Side chains at the interface between a minibinder and a cyclase

The target, a cyclase from Myxococcota: MTTVEYRSRYDATPEALFSFHERPGALEALTPPWEQVRVVSREGRGIEAGARVVIETRVGPAWLRWTAVHTRYVAGVEFVDRAESGPFRSWEHLHRVEADPAGGAWLIDRVEYELPLDALARPLVGRWVRAKLDRMFAWRHQATARELGCRVLLALPPRSS

The starting design, a 63-residue minibinder: QRRFLSAKDRRQLRFLLHLARDVFNNLRHHRHFHHDDADDDDEALALEAFIRLLRRILREARQ

Predicted complex (target, then binder):
């Protein structure tokens, strides 16, 4: 089990930062240009609990299918999705927004995951996987600012546990 | 002995195989001239062994 957290502060309201994730097309807007992702189907409402998204991502010559299920939704605050199936043995992603007392808002992405054969695989490929996630979330945090027309005031280094 | 893999397990092992191959190829293309001395050769050997293991499991298993 690996846990990593990405935190960035924006000059945006907590409401704007959270509601961006509710827009149609947010998933596509937050997909880095070096990733090949296609949405196969959607069920339920947006990011609310019970909503499902089936996507395919390209790895080498193969398209790998993920089914993401939204398992928790607190309006204006947080939502969680989990891989019901996918290439990782397990994957859970918390999205959370918090107001900053000095102004603006934090976007917090926390990911918990296991690789297939995790105990054996992690020493061999774990740093590579982590580098790819770090790059993806750094891009996503900047893309969020661009889509909102605001700026990232501070991006904390990724934290793992 | 032959082993059974679910479709899910097979897809996850194929994912892992692609990751391991990417890491191994990256090590080969970006080696410094000291890689063949001591400290990184063990990592490359372990990745090769892991790749061979994954290929064997996928080849020998049935759904």

The site on the target is largely nonpolar. Leu120, Ala121, Leu124, Val125, Trp128 and Val129 form a helical surface, with loop residues Leu115 to Leu117 nearby. Further loops supply Gly60, Pro61 and Gly86 to Phe88, and strands supply Val59, Leu64, Arg65, Ser85 and Arg89. The binder meets this site with two helices: the first carries Gln12, Phe15, Leu16 and Leu19, and the second Glu43, Leu47 and Phe50.

All structures and changes in binding described here are computed, and none has been measured. Each variant is made from the incumbent, the best design so far, and compared with it.

The first variant has tryptophan in place of Leu13, leucine in place of Phe15 and glutamine in place of His18. It scores far below the incumbent. The original residues meet the target at Leu117, around Pro87 and at Pro61, respectively. The variant cannot be placed reliably on the target, and the loss cannot be assigned to one mutation.

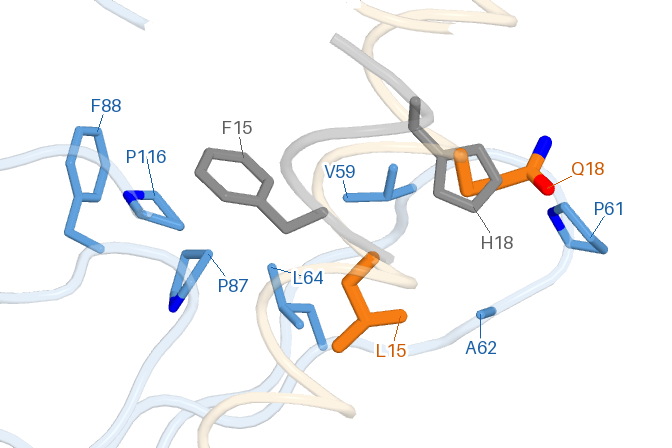
Leucine at 15 and glutamine at 18 near the target's Pro61, Leu64 and Pro87, with old side chains gray, new ones orange and target residues blue. In every panel, a dashed line is a polar contact in that particular model; the text goes by what most predictions agree on, which may be fewer bonds.

With threonine in place of Phe15, isoleucine in place of Leu16 and histidine in place of Leu19, the design scores far below the incumbent. Its binding mode is uncertain. These positions form a nonpolar stripe on the first helix, reaching from the target's Leu64 to Val129, and making the stripe more polar plausibly hinders its burial.

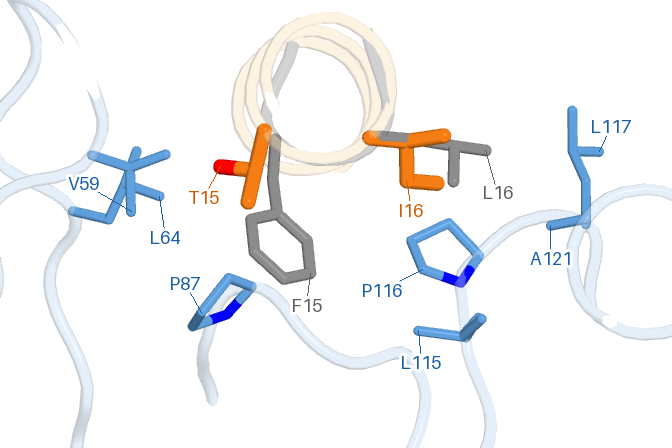
Threonine at 15 and isoleucine at 16, superposed on the incumbent's pose, near the target's Leu64, Pro87 and Pro116.

Phenylalanine in place of Leu13 scores about level with the incumbent. Either side chain rests against the target's Leu117, so the ring appears to add little. Elsewhere, the binder's Arg11 picks up contacts around the target's Arg65, while Glu43 loses its salt bridge to the target's Arg127.

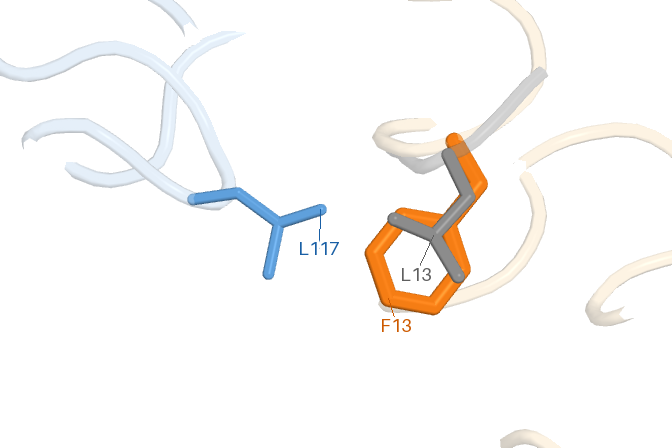
Phenylalanine at 13 beside the target's Leu117.

A variant with tyrosine in place of Leu19 scores far below the incumbent. Tyrosine keeps leucine's contact with the target's Val129 and adds Val59 and Lys132. However, the binder's Phe15 comes away from Phe88 and Pro116, and its Leu47 from Leu124. The larger side chain may prop the two proteins apart, gaining local contacts at the expense of others.

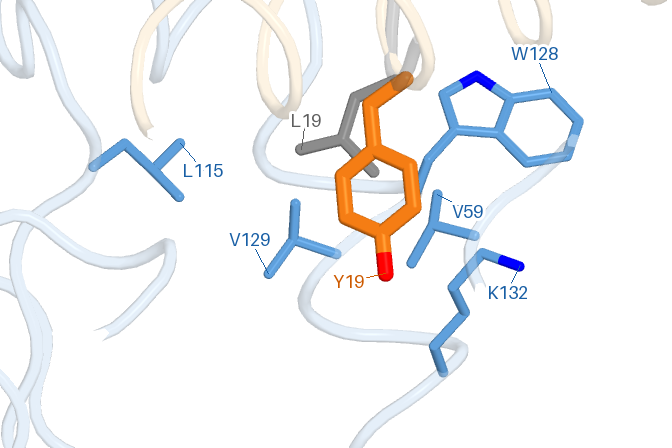
Tyrosine at 19 among the target's Val59, Trp128, Val129 and Lys132.

Isoleucine in place of Leu13, histidine in place of Asn26 and phenylalanine in place of Leu53 together leave the score essentially unchanged. Positions 13 and 26 keep their partners, the target's Leu117 and Trp128, and position 53 makes fuller contact with Leu120. These positions seem to allow some latitude.

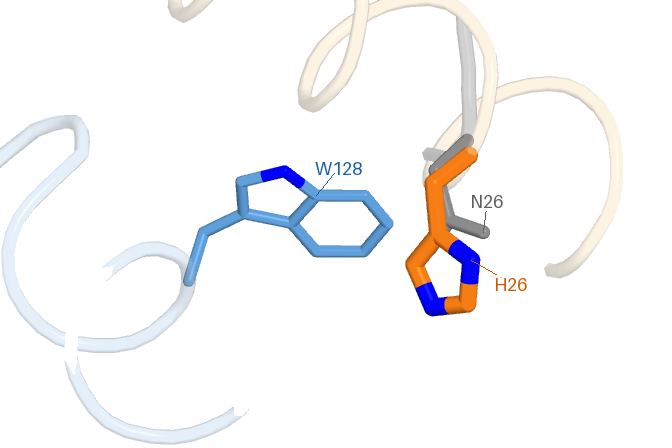
Histidine at 26 beside the target's Trp128.

Tyrosine in place of Phe50, on the second helix, scores far below the incumbent. Phenylalanine sits against the target's Leu120, Ala121 and Leu124, whereas the variant has no dependable pose. The only addition is a hydroxyl group, which probably cannot shed its water cheaply, or find room, among these nonpolar side chains.

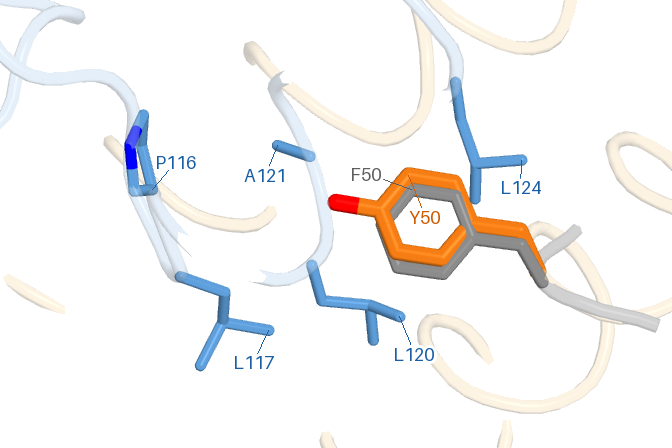
Tyrosine at 50 near the target's Leu120, Ala121 and Leu124.

Another variant has valine in place of Phe15, asparagine in place of Leu16 and valine in place of Leu19. It scores far below the incumbent, and no trustworthy complex emerges. The nonpolar stripe loses bulk and gains an amide where leucine met the target's Pro116, Leu117 and Ala121. Valine and asparagine also favor helices less than leucine does, so several causes are possible.

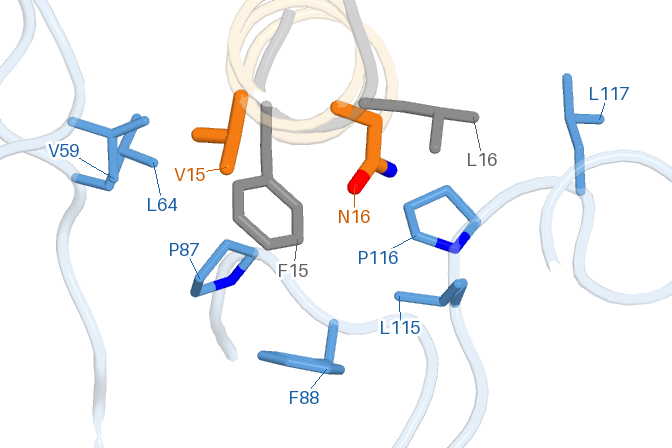
Valine at 15 and asparagine at 16, overlaid on the incumbent's pose, near the target's Pro87, Phe88 and Pro116.

Combining asparagine in place of Gln12, tyrosine in place of Leu16 and valine in place of Ala20 gives a design that scores far below the incumbent. Its position on the target is unresolved. Gln12 hydrogen-bonds to the backbone of the target's Gly86 and Phe88, which the shorter asparagine may not reach. The other mutations add bulk near Ala121 and Val125, where space may be limited.

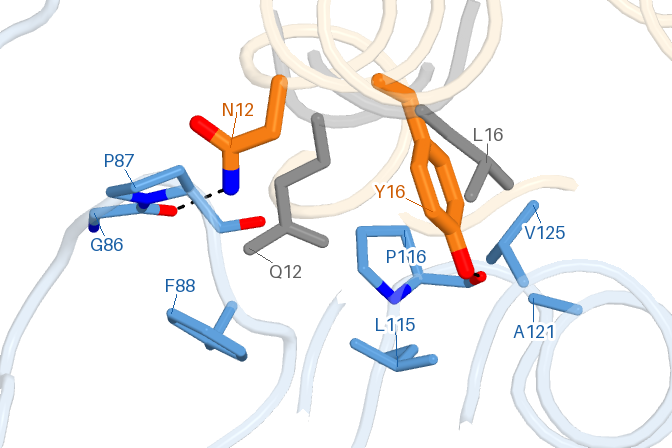
Asparagine at 12 and tyrosine at 16 near the target's Gly86, Phe88, Pro116 and Ala121.

Next come methionine in place of Phe15, tryptophan in place of Leu16 and valine in place of Asn26. The variant scores far below the incumbent, and the binder shifts on the target. Tryptophan hydrogen-bonds to the backbone of the target's Pro87 and reaches Leu115, Trp128 and Val129, but gives up Leu117 and Ala121. Methionine loses Phe88 and Pro116, and valine makes no lasting contact. The new interactions apparently fail to compensate for the old.

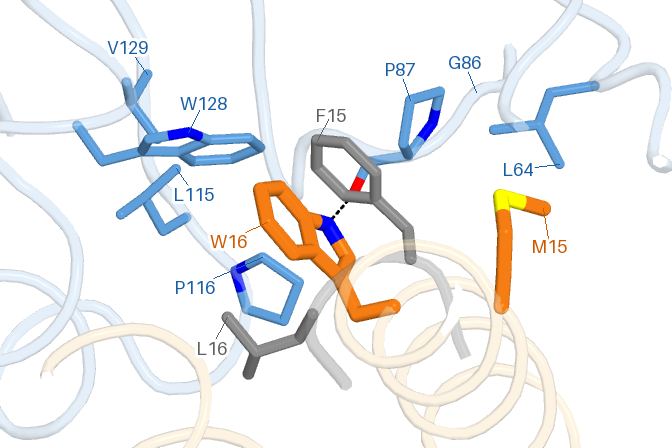
Methionine at 15 and tryptophan at 16 among the target's Leu64, Pro87, Pro116 and Trp128.

On its own, leucine in place of Phe15 scores far below the incumbent. Leucine still meets the target's Leu64 and Pro87 but no longer reaches Phe88 or Pro116. This single mutation shows that being nonpolar is insufficient here. The hollow seems to need the length and broad face of an aromatic ring.

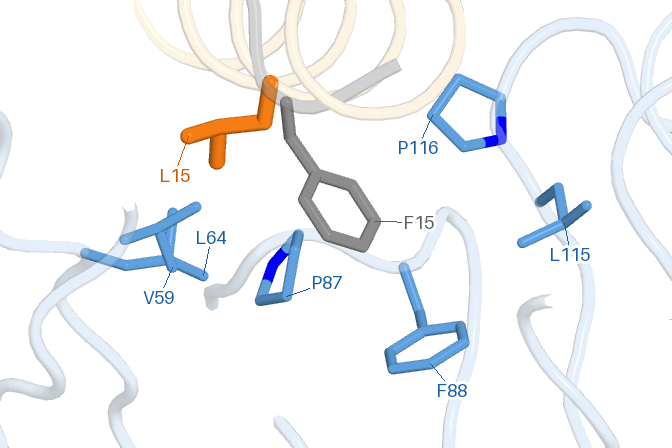
Leucine at 15 among the target's Leu64, Pro87, Phe88 and Pro116.

With serine in place of Gln12, the design scores below the incumbent. Serine retains contact with the target's Pro116 but loses Pro87 and the hydrogen bonds to Gly86 and Phe88. A loop offers backbone groups that need partners, and serine is probably too short to supply one.

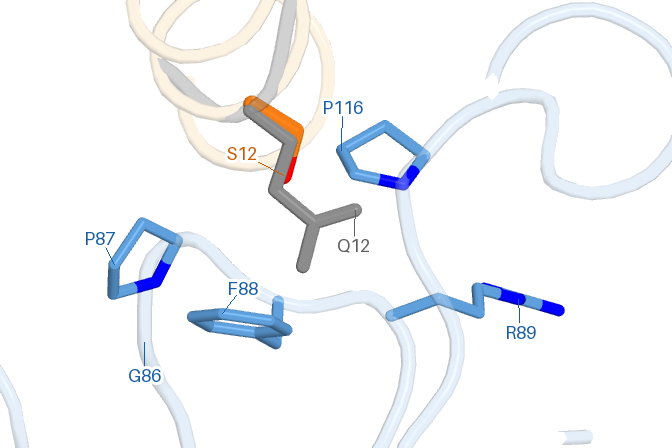
Serine at 12 near the target's Gly86, Pro87, Phe88 and Pro116.

A variant carrying phenylalanine in place of Leu16, tyrosine in place of Phe50 and isoleucine in place of Leu54 scores far below the incumbent. It yields no credible binding mode. Tyrosine at 50 did as much alone, so little can be learned about the ring at 16, or about position 54, which only grazed the target's Leu117.

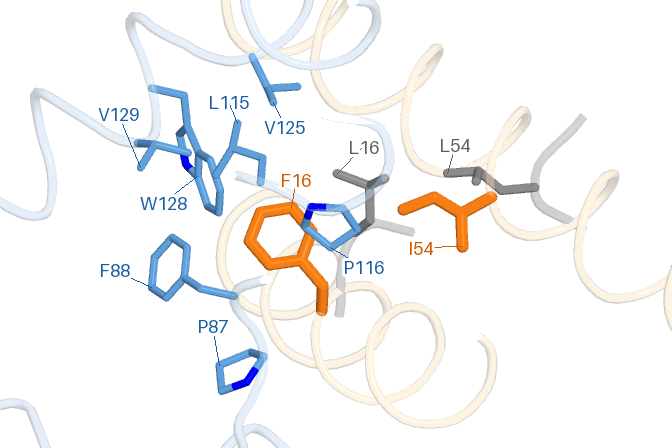
Phenylalanine at 16 and isoleucine at 54, with the target's Pro87, Pro116, Val125 and Trp128.

Arginine in place of Gln12, methionine in place of Phe15 and valine in place of Ala20 together score far below the incumbent. Arginine preserves the backbone hydrogen bonds but brings its positive charge close to the target's Arg89. Methionine again misses Phe88, while valine settles against Val125. Repulsion and the missing ring are both plausible causes.

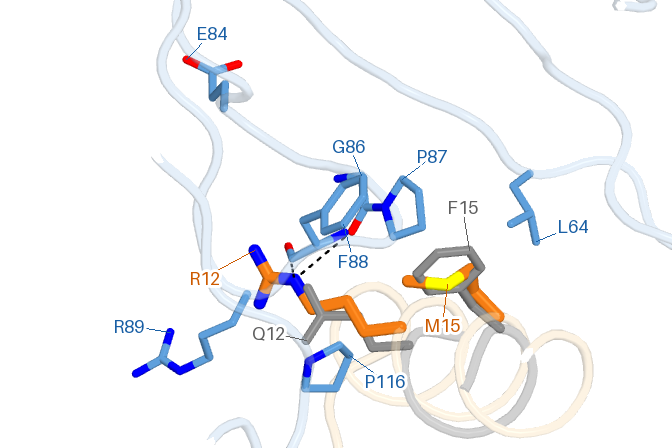
Arginine at 12 and methionine at 15 near the target's Leu64, Pro87, Phe88 and Arg89.

With glutamine in place of Arg14, histidine in place of Leu16 and phenylalanine in place of Leu47, the result scores far below the incumbent. The complex is too uncertain to read. Arg14 only brushed the target's Ala62, and Leu47 lay against Leu124. A polar ring in the nonpolar seat of Leu16 is a reasonable suspect, though an unproven one.

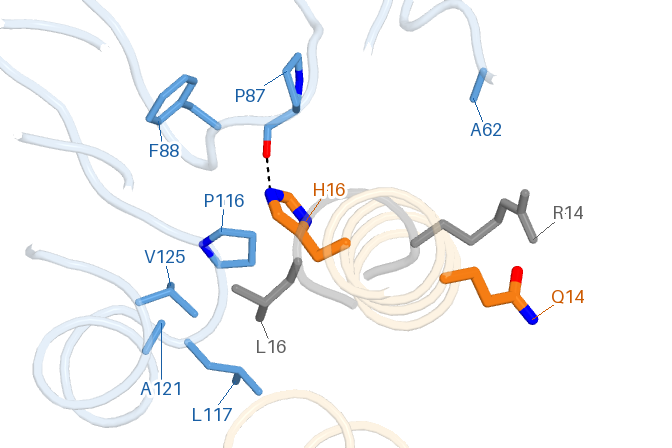
Glutamine at 14 and histidine at 16 near the target's Ala62, Pro116, Leu117 and Ala121.

Glutamine in place of Arg11 scores above the incumbent and is carried forward. Arginine had no persistent partner in the starting design. Glutamine lies against the target's Leu64 and Arg65 and hydrogen-bonds to the Arg65 backbone. Arg11 made similar contacts in the Phe13 variant without a net gain, so the benefit may come from removing a positive charge near Arg65.

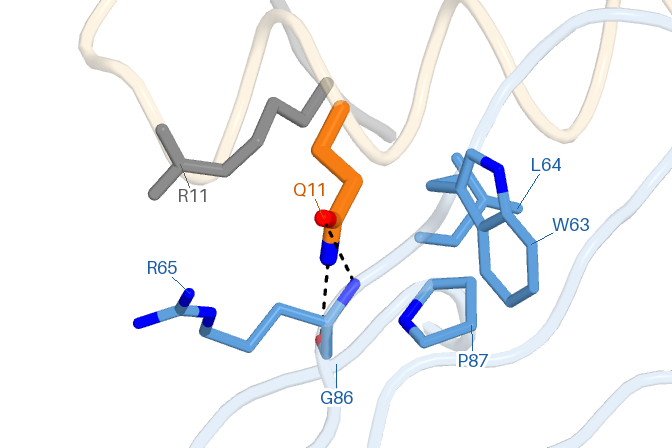
Glutamine at 11 beside the target's Leu64 and Arg65.

Built on this new incumbent, a variant with methionine in place of Phe15, leucine in place of Glu43 and phenylalanine in place of Leu47 scores below it. Methionine loses the target's Val59 and Phe88, and leucine gives up the salt bridge to Arg127. Phenylalanine extends from Leu124 to Val125. The drop is smaller than in earlier variants with Met15, but the contacts do not establish why.

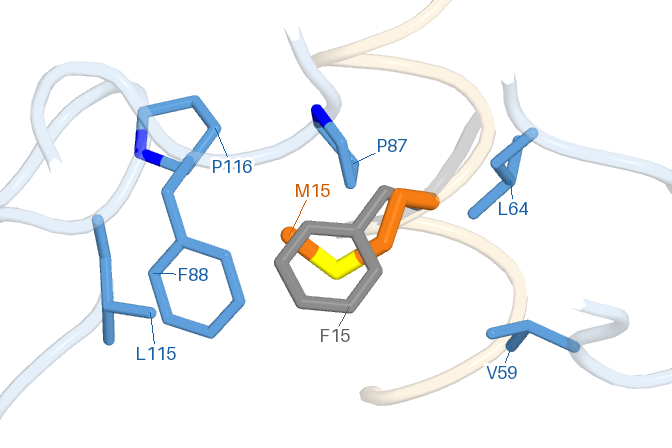
Methionine at 15 among the target's Val59, Leu64, Pro87 and Phe88.

Leucine in place of Gln11 scores about the same as the incumbent, so glutamine stays. Leucine meets the target's Leu64 and Gly86 without the hydrogen bond to Arg65. That bond is therefore replaceable, which fits the idea that an uncharged side chain able to cover Leu64 is enough.

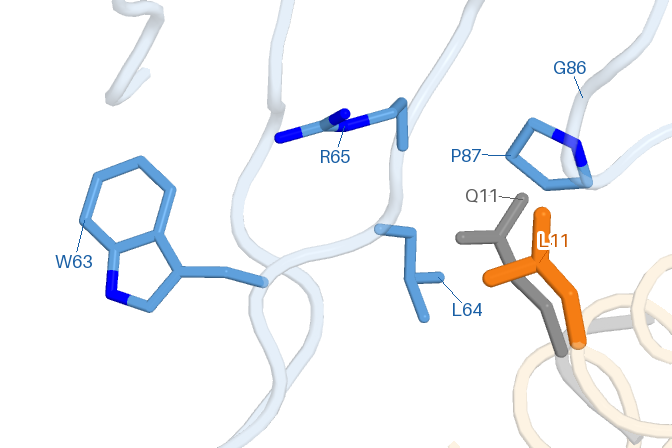
Leucine at 11 near the target's Leu64, Arg65 and Gly86.

Arginine in place of Phe15 scores far below the incumbent. No reliable pose remains. Arginine is long, but it would bring a charge into the nonpolar hollow lined by the target's Val59, Leu64, Pro87 and Phe88, and burying that charge is likely to be costly.

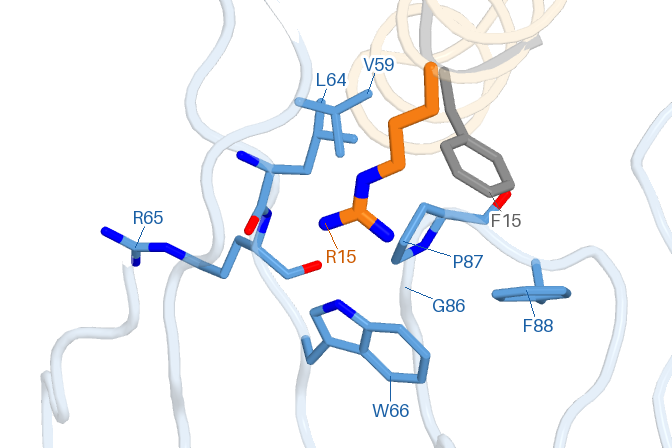
Arginine at 15, superposed on the incumbent's pose, near the target's Val59, Leu64, Pro87 and Phe88.

A variant with asparagine in place of Lys8, tyrosine in place of His18 and alanine in place of Leu19 scores above the incumbent and replaces it. Lysine scarcely reached the target's Glu84, whereas asparagine lies against Ser85 and hydrogen-bonds to the Gly86 backbone. Tyrosine keeps histidine's contacts with Val59 and Pro61 and adds Gly60 and Trp128. Alanine trades Val129 for Val125 and Trp128.

The target's Trp128 also gains a hydrogen bond from the binder's Asp22 and a contact with Phe15. Meanwhile, Phe15 releases Val59 and Pro116, and Leu13 leaves Leu117. A small residue at 19 may let its neighbors close around Trp128, consistent with the poor showing of tyrosine there, but none of these three mutations is tested alone.

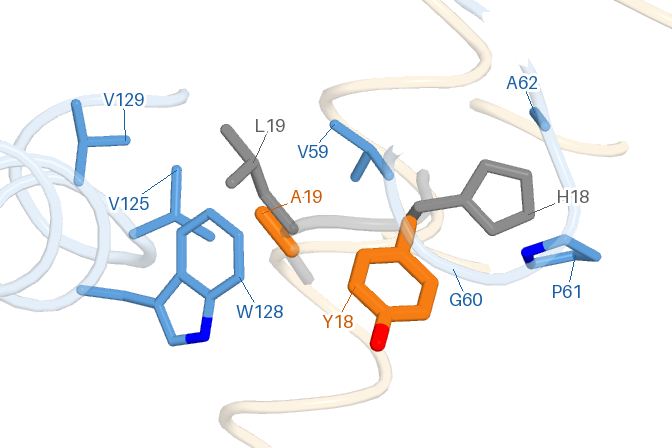
Tyrosine at 18 and alanine at 19 among the target's Val59, Pro61, Val125 and Trp128.

This is the best design overall. It carries Asn8, Gln11, Tyr18 and Ala19, scores above the starting design, and has a confidently predicted interface.

Its sequence: QRRFLSANDRQQLRFLLYAARDVFNNLRHHRHFHHDDADDDDEALALEAFIRLLRRILREARQ

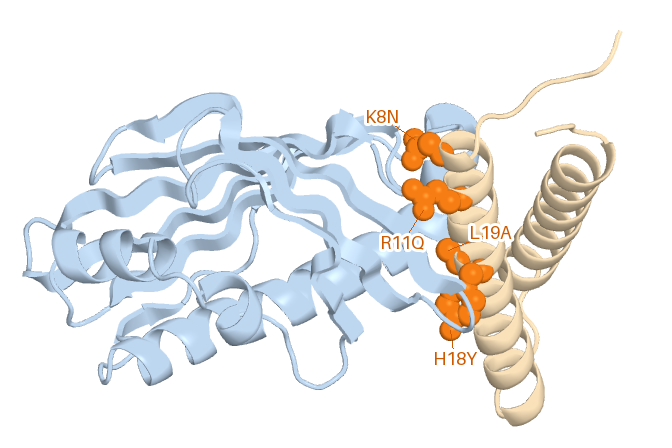
The final complex, with the target pale blue, the binder pale orange and side chains that differ from the start as orange spheres.

For this target, the predictions favor a nonpolar core built on two binder phenylalanines: Phe15 against the target's Leu64, Pro87 and Phe88, and Phe50 against Leu120, Ala121 and Leu124. Leucine is the safest choice at 16, although its replacements all came with other mutations. At the edge, they favor glutamine at 12 to hydrogen-bond to the target's loop backbone, and an uncharged glutamine or leucine at 11. Asparagine at 8, tyrosine at 18 and alanine at 19 are favored as a set, with the latter two meeting the target's Trp128. Positions 13, 26 and 53 appear more tolerant.

The predictions argue against a smaller or charged side chain at 15, an added hydroxyl at 50, a short side chain at 12 and a bulky ring at 19. More tentatively, they discourage positive charge near the target's Arg65 and Arg89.